Target, DinB-like domain-containing protein from Bacteroidota: MQLLKTTRTNFLNLLNEFSLEQINQIPEGFSNNLIWNFGHLVVTQQLLCYKLSGNKIYISDEILNKYRKGTKPEADATLEEVEELKKLAFDLIDKFEKDYTENKSMFDSYSEYPTSYNYTLKSIEDAIIFNNTHEGVHYGYALALRKAIK
Starting binder, a minibinder: QSPEEEAQELMMELQVIAAELAAQAETAEEFFEAMVKYVLENNKAGLTEEQVEAMLREMLGDDFFEQ

Predicted starting complex, target first:
Amino acid sequence: MQLLKTTRTNFLNLLNEFSLEQINQIPEGFSNNLIWNFGHLVVTQQLLCYKLSGNKIYISDEILNKYRKGTKPEADATLEEVEELKKLAFDLIDKFEKDYTENKSMFDSYSEYPTSYNYTLKSIEDAIIFNNTHEGVHYGYALALRKAIK
Amino acid sequence: QSPEEEAQELMMELQVIAAELAAQAETAEEFFEAMVKYVLENNKAGLTEEQVEAMLREMLGDDFFEQ
């Protein structure tokens, strides 16, 4: 949990270095932008930790369908949308930490998720490890992306 | 140490090293290639290059590969 907060804090600081217009840019050599990668972290954690354990996800269908795997930026994210994502990014980590520590049994029925890494997610603990890696990789991608923003 | 435990260790290393590998990259493809190279050079789990590429595509999304 602490590493996940650290990664999201670093990414928030990265977003705050740039204007709304800049975080919406899709630079040459890239297929998405800074804000898409940030929203993708929020959505993917909900899918890995909540949906795959048979639980409700705590993001709207609109946000889910805009930032989930297989999507790309089409309409620019508005300031209001960006601020919502920033708030969700930390509120939903706090919620997950509470659920995991105080109501862990809600995650017991984890759906097995085979990954291409020859590693099947079989428990919420597996999902936490995979999600931490996923968020770190996307943060690294965002650091490469930011160098191309003009 | 089981292959699963070795895979978990590699994933944890990758989350730390990704920022450093980003310094070498000017495009999404260059970032992907740097990540693949790192994983293969540190591949205690015995993954094939195809498995490594598939894992990274799964994490980063398919749009990395359509440019």

The structures and binding effects described here are all computed, not measured, and experiments could disagree with them.

## Mutant 1: M11L

Problem: M11 sits in the binder's helix 1. Its side chain lies against the target's Y117, Y119, F130 and T133, and its backbone hydrogen-bonds to T133. The substitution M11L swaps one greasy side chain for another without the sulfur. Does the interface notice?

Solution: The change is predicted to be harmless, neither a gain nor a loss, so the starting design remains the incumbent. L11 still touches Y117, Y119 and T133 and keeps the backbone hydrogen bond, but loses F130. Both residues are nonpolar and similar in size, which probably explains the tie.

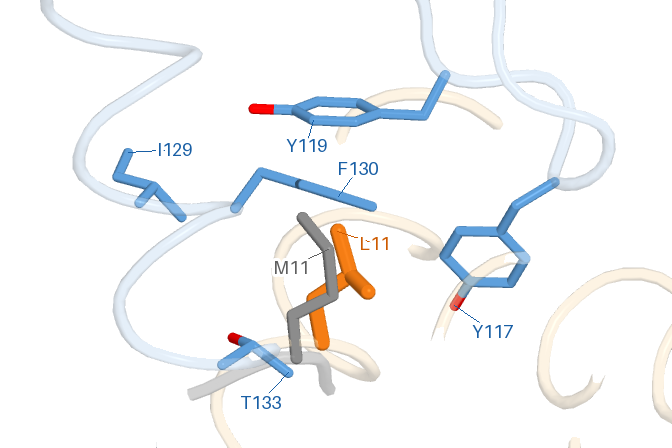
M11L beside the target's Y117, Y119, I129, F130 and T133, with the old side chain in gray, the new one in orange and the target's residues in blue. Each close-up shows one of several predicted models, with close polar atoms joined by dashes; a bond that most other predictions lack is treated as absent in the text.

## Mutant 2: L14Y

Problem: One turn further along helix 1, L14 rests against the target's V137. L14Y puts a larger aromatic ring, tipped with a hydroxyl, in its place. Can this spot take it?

Solution: Predicted binding is weaker, and the incumbent stays. The model settles on no reliable placement for this mutant, so there are no new contacts to read. One plausible reason is size: tyrosine is much bulkier than leucine and may not fit beside V137.

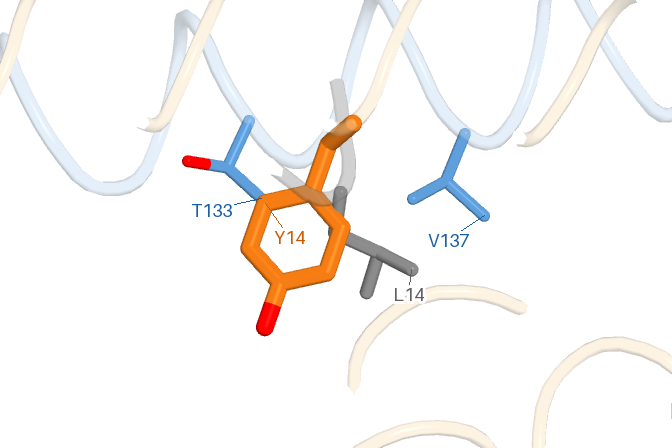
L14Y, with the target's T133 and V137.

## Mutant 3: T27L

Problem: T27 lies in the loop joining helices 1 and 2, where it touches the target's G29. T27L replaces a small, partly polar side chain with a larger, fully greasy one. What does that do to the loop?

Solution: The substitution is predicted to be very harmful, and it is dropped. Again the mutant has no trustworthy pose. Leucine's extra bulk and lost hydroxyl may both matter, but the one contact known beforehand does not explain so large a drop.

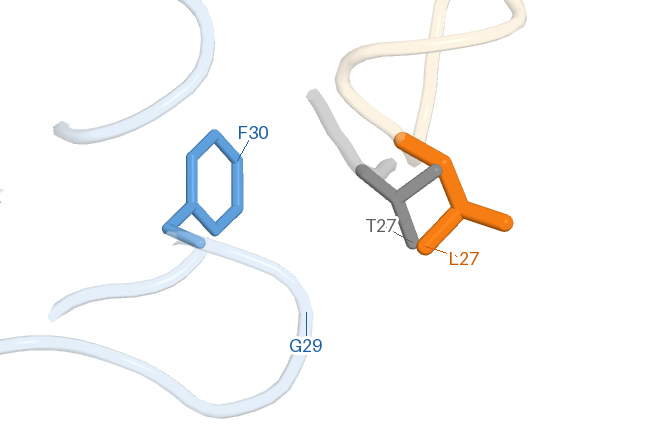
T27L, with the target's G29 and F30.

## Mutant 4: A23E

Problem: A23 is near the end of helix 1. Only its backbone is engaged, through a hydrogen bond to the target's K147. A23E adds a long, negatively charged side chain. Is it welcome here?

Solution: It is predicted to be helpful, and A23E is carried into the new incumbent. The backbone hydrogen bond to K147 survives, while L14 loses its contact with V137. The likely benefit is charge: the target's R146 and K147 are both positive, and a glutamate nearby should be attracted to them.

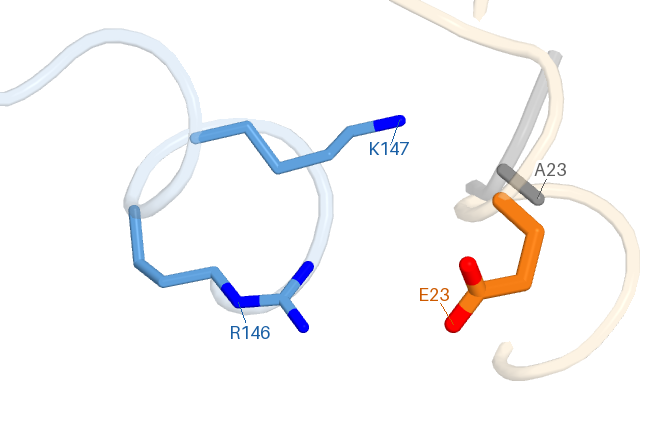
A23E, with the target's R146 and K147.

## Mutant 5: F64A

Problem: F64 is in the loop after helix 3. In the incumbent it has no lasting contact with the target. F64A cuts the large ring down to a methyl group. Is anything lost?

Solution: Nothing measurable in the predictions: the mutant ties with the incumbent, which stays. A64 forms a backbone hydrogen bond to the target's S31, and L60 of the binder gains a contact with H138. The ring was not holding on to the target, so its removal plausibly costs little.

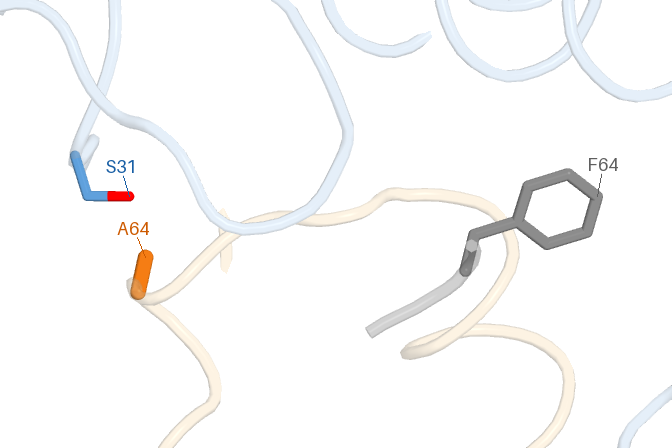
F64A near the target's S31, with the old binder laid onto the new pose.

## Mutant 6: D63W

Problem: Next door in the same loop, D63 also lacks a steady contact in the incumbent. D63W trades a small negative side chain for the largest aromatic one. Will it find something to hold?

Solution: It does, yet the swap is predicted to be harmless rather than helpful, and the incumbent stands. W63 lies against the target's Y141 and makes a backbone hydrogen bond to S31. Meanwhile A7, far off in helix 1, loses its contact with Y117. Gain and loss may offset each other, though the contacts alone cannot prove it.

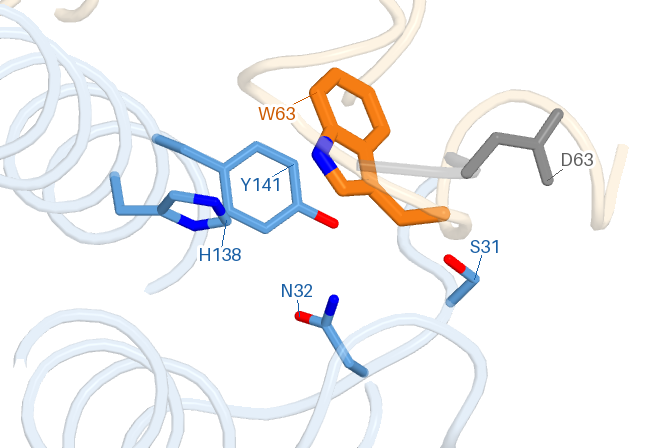
D63W near the target's S31, N32, H138 and Y141, with the old binder laid onto the new pose.

## Mutant 7: A54S

Problem: A54, in helix 3, reaches the target through its backbone, which hydrogen-bonds to S116. A54S adds a single hydroxyl. Does the extra polar group pay?

Solution: Predicted binding does not change, and the incumbent is kept. S54 has the same backbone hydrogen bond to S116 and nothing new. The added hydroxyl finds no partner on the target, which fits the neutral result.

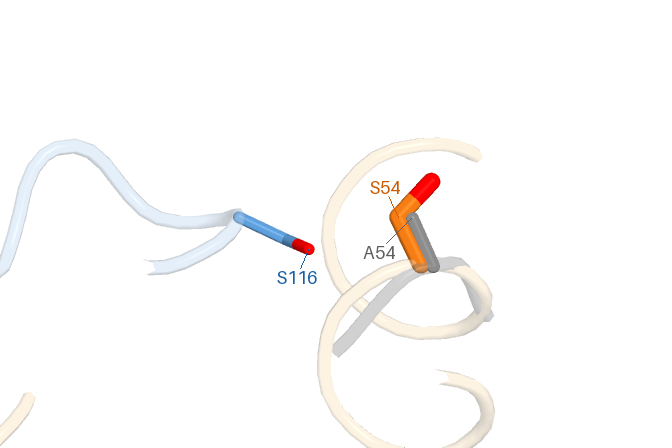
A54S, with the target's S116.

## Mutant 8: E4Q

Problem: E4, near the start of helix 1, lies against the target's Y119. E4Q keeps the shape almost intact but removes the negative charge. Does the charge matter at this end of the helix?

Solution: Apparently not: the mutant is predicted to be on a par with the incumbent, which remains. Q4 still touches Y119, and its side chain gains a hydrogen bond to the backbone of T120. E4 had no charged partner among its contacts, so losing the charge should cost little.

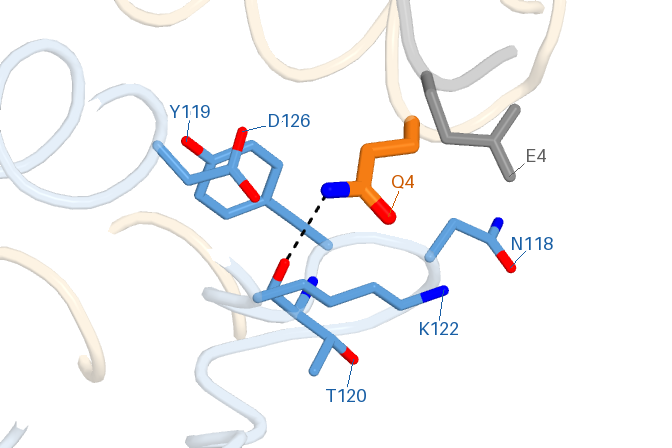
E4Q, with the target's N118, Y119, T120, K122 and D126.

## Mutant 9: A18Y

Problem: A18 is midway along helix 1, facing the target's G136, V137 and G140 with only light contact. A18Y offers a big aromatic ring to fill the space. Is there space to fill?

Solution: Predicted binding is weaker, and the incumbent holds its place. Y18 does press more firmly on G136, V137 and G140, but Q8 loses its contact with I129. More contact at one residue is not a better interface overall. The ring may be too large for a place where the helices already run close.

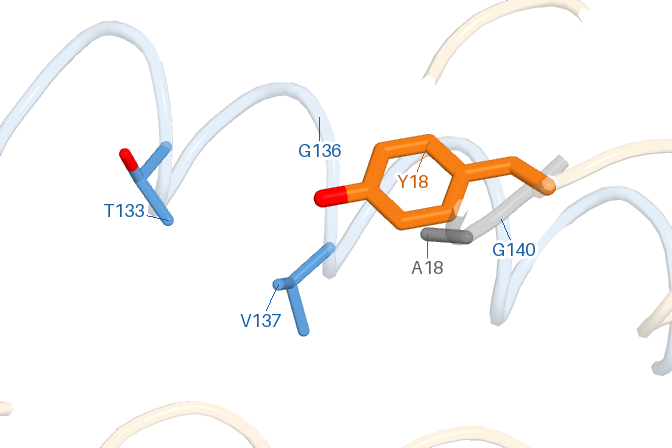
A18Y, with the target's T133, G136, V137 and G140.

## Mutant 10: M59R

Problem: M59, in helix 3, touches the target's F130 and T133, while its backbone hydrogen-bonds to H134 and H138. M59R exchanges a greasy side chain for a long, positively charged one. How does the site respond?

Solution: The substitution is predicted to be very harmful, and it goes no further. No dependable pose emerges, so the new contacts are unknown. A likely reason is that arginine's charge is poorly served beside a nonpolar residue such as F130, where methionine is at home.

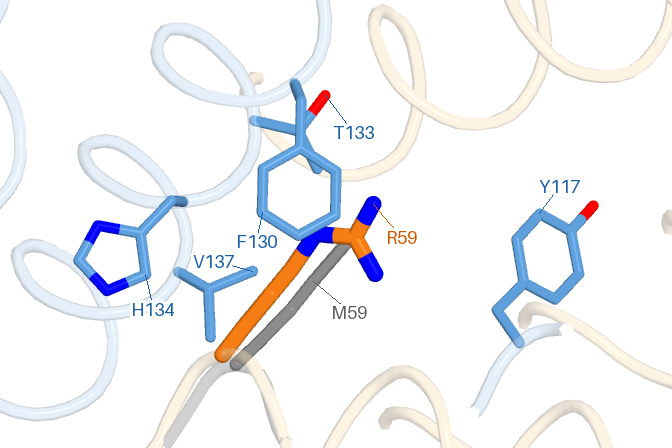
M59R, with the target's Y117, F130, T133, H134 and V137.

## Mutant 11: A22G

Problem: A22, late in helix 1, touches the target's G140, L143 and A144, and its backbone hydrogen-bonds to K147. A22G removes the methyl group, and glycine also tends to loosen helices. Which effect wins?

Solution: Predicted binding is much stronger, and A22G joins A23E in the new incumbent. G22 forms a backbone-to-backbone hydrogen bond with A144. Elsewhere, Q8 gains a hydrogen bond to D126, A19 a contact with Y139, and E23 one with L143. The smaller residue probably lets the two chains come closer here.

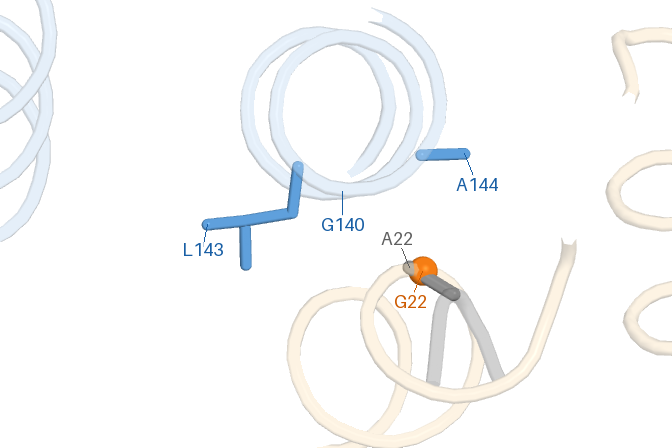
A22G, with the target's G140, L143 and A144.

## Mutant 12: F64N

Problem: Back in the final loop, F64 now brushes the target's S31 and N32. F64N replaces the ring with a small polar side chain. Does polarity suit this edge better?

Solution: It makes no predicted difference, and the incumbent is unchanged. N64 has no lasting contact with the target. As with F64A, giving up the ring costs nothing visible, probably because its hold was so slight.

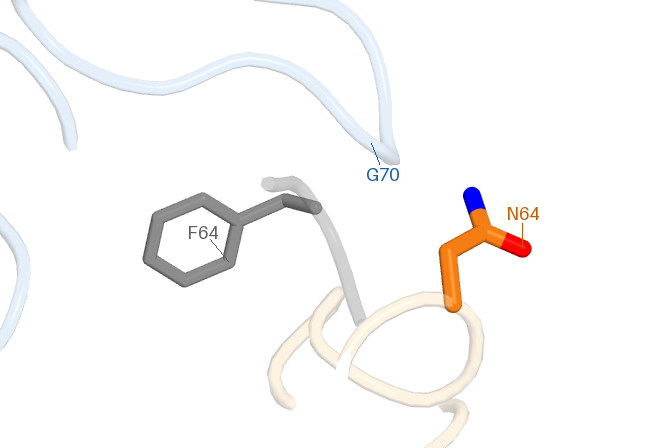
F64N near the target's G70, with the old binder laid onto the new pose.

## Mutant 13: M11L

Problem: M11L returns, now on a binder carrying A23E and A22G. Here M11 touches the target's Y119, F130 and T133 and keeps its backbone hydrogen bond to T133. Does the new background alter the answer?

Solution: No. The swap is again predicted to be harmless, and the incumbent keeps its methionine. L11 holds Y119, T133 and the backbone hydrogen bond, and gives up F130. Either nonpolar side chain seems to serve.

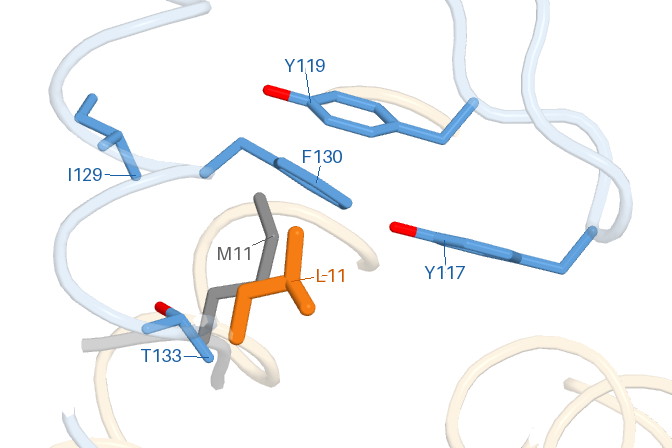
M11L in the later background, with the target's Y117, Y119, I129, F130 and T133.

## Mutant 14: Q15G

Problem: Q15, in the middle of helix 1, touches the target's L3 and N132, and its side chain hydrogen-bonds to the backbone of N132. Q15G deletes all of that side chain. Is the loss affordable?

Solution: More than affordable: the substitution is predicted to be helpful, and it is carried forward. G15 only grazes T133 and G136. In its neighborhood, however, M12 gains I129 and L14 gains V137, while E58 in helix 3 loses its packing against S116. Removing the bulk may let nearby greasy residues settle closer.

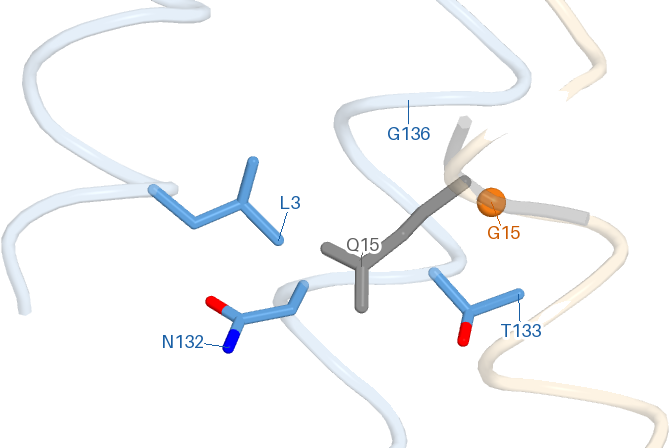
Q15G, with the target's L3, N132, T133 and G136.

## Mutant 15: A7I

Problem: A7, early in helix 1, makes only faint contact with the target's Y117. A7I enlarges it into a branched, greasy side chain. Does this end of the helix reward size?

Solution: Predicted binding is stronger, and A7I enters the incumbent. I7 lies against both Y117 and Y119, though G22 loses its backbone hydrogen bond to K147. A larger nonpolar surface beside two aromatic rings is the likely source of the gain.

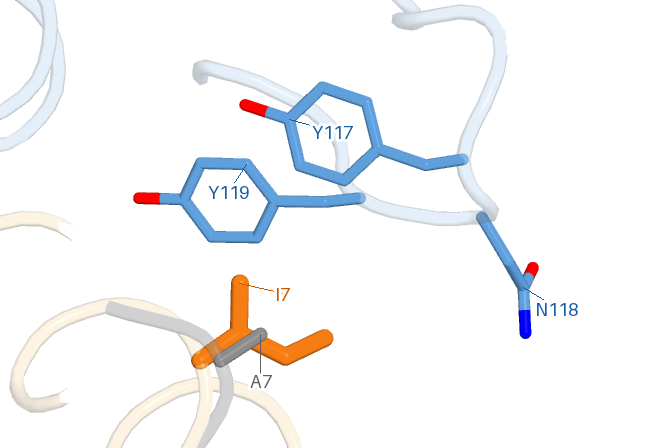
A7I, with the target's Y117, N118 and Y119.

## Mutant 16: M11L

Problem: M11L is tried once more, now with I7 one turn away. M11 touches the target's Y117, Y119 and T133, with its backbone hydrogen bond to T133 intact. Is leucine preferred at last?

Solution: The two are still predicted to be equals, and methionine stays. L11 keeps Y119, T133 and the backbone hydrogen bond but loses Y117. L14 gains T133, whereas M12 loses I129 and E58 loses a hydrogen bond to S116. The similar character of the two side chains remains the simplest explanation.

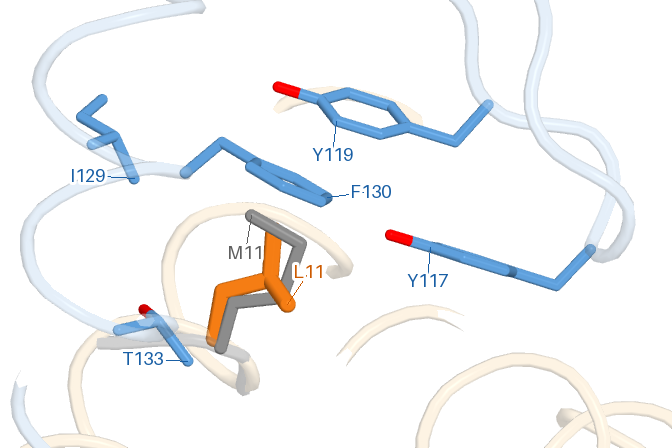
M11L in the latest background, with the target's Y117, Y119, I129, F130 and T133.

## Mutant 17: K37E

Problem: K37, in helix 2, has no steady contact with the target. K37E reverses its charge. Can a residue that touches nothing still matter?

Solution: Not noticeably here: the change is predicted to be harmless, and the incumbent stays. E37 also touches nothing on the target, so a neutral result is what one would expect.

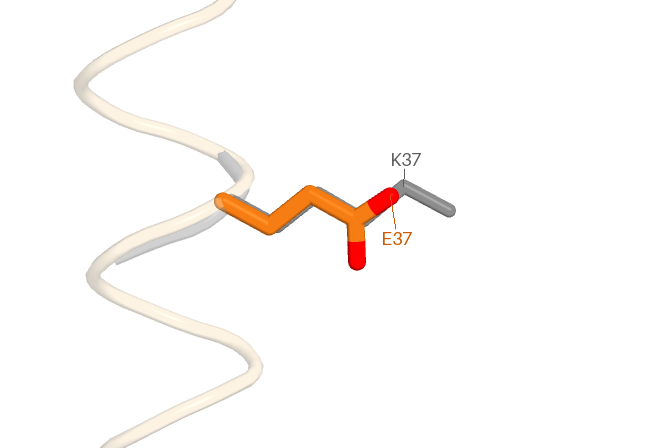
K37E, with no target residue close enough to be drawn.

## The best design

The last incumbent is the best overall. It carries A7I, Q15G, A22G and A23E, and its predicted binding is much stronger than the starting design's.

Final binder: QSPEEEIQELMMELGVIAAELGEQAETAEEFFEAMVKYVLENNKAGLTEEQVEAMLREMLGDDFFEQ

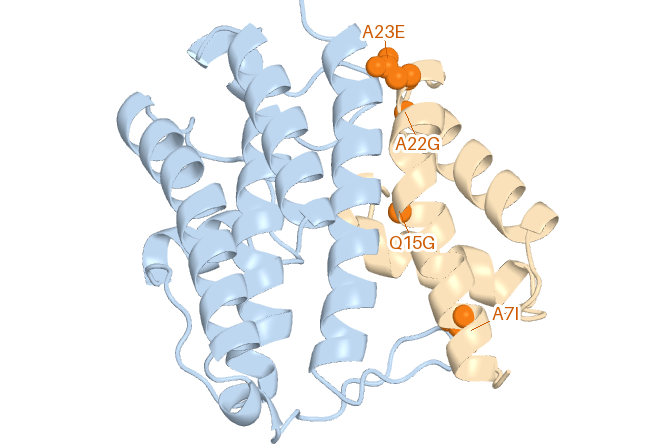
The whole final complex, with the target in pale blue, the binder in pale orange and the changed side chains as orange spheres.

## What this target wants from a binder

The predictions favor a helix 1 that is greasy at its start, small in its middle and negative at its end. Position 7 favors a nonpolar side chain big enough to cover Y117 and Y119. Position 11 accepts methionine or leucine equally against Y119 and T133. Position 14 suits leucine beside V137, and tyrosine is disfavored.

Where the helix runs close to the target, less is more. Glycine is favored at 15 and 22, and alanine beats tyrosine at 18. At 23, glutamate is favored near R146 and K147; in the final model it forms a salt bridge with R146.

In helix 3, M59 sits against F130, T133 and H134, and arginine there is strongly disfavored. E58 hydrogen-bonds to Y113 and S116 in the final model, but no substitution tested it. The loop at 27 should keep its threonine rather than take leucine, for reasons the contacts leave open.

Positions 4, 37, 54, 63 and 64 tolerated the substitutions tried, so they look like poor places to seek large gains. Above all, avoid bulk in the tight middle of helix 1 and positive charge at position 59, and do not assume that an added contact means stronger predicted binding.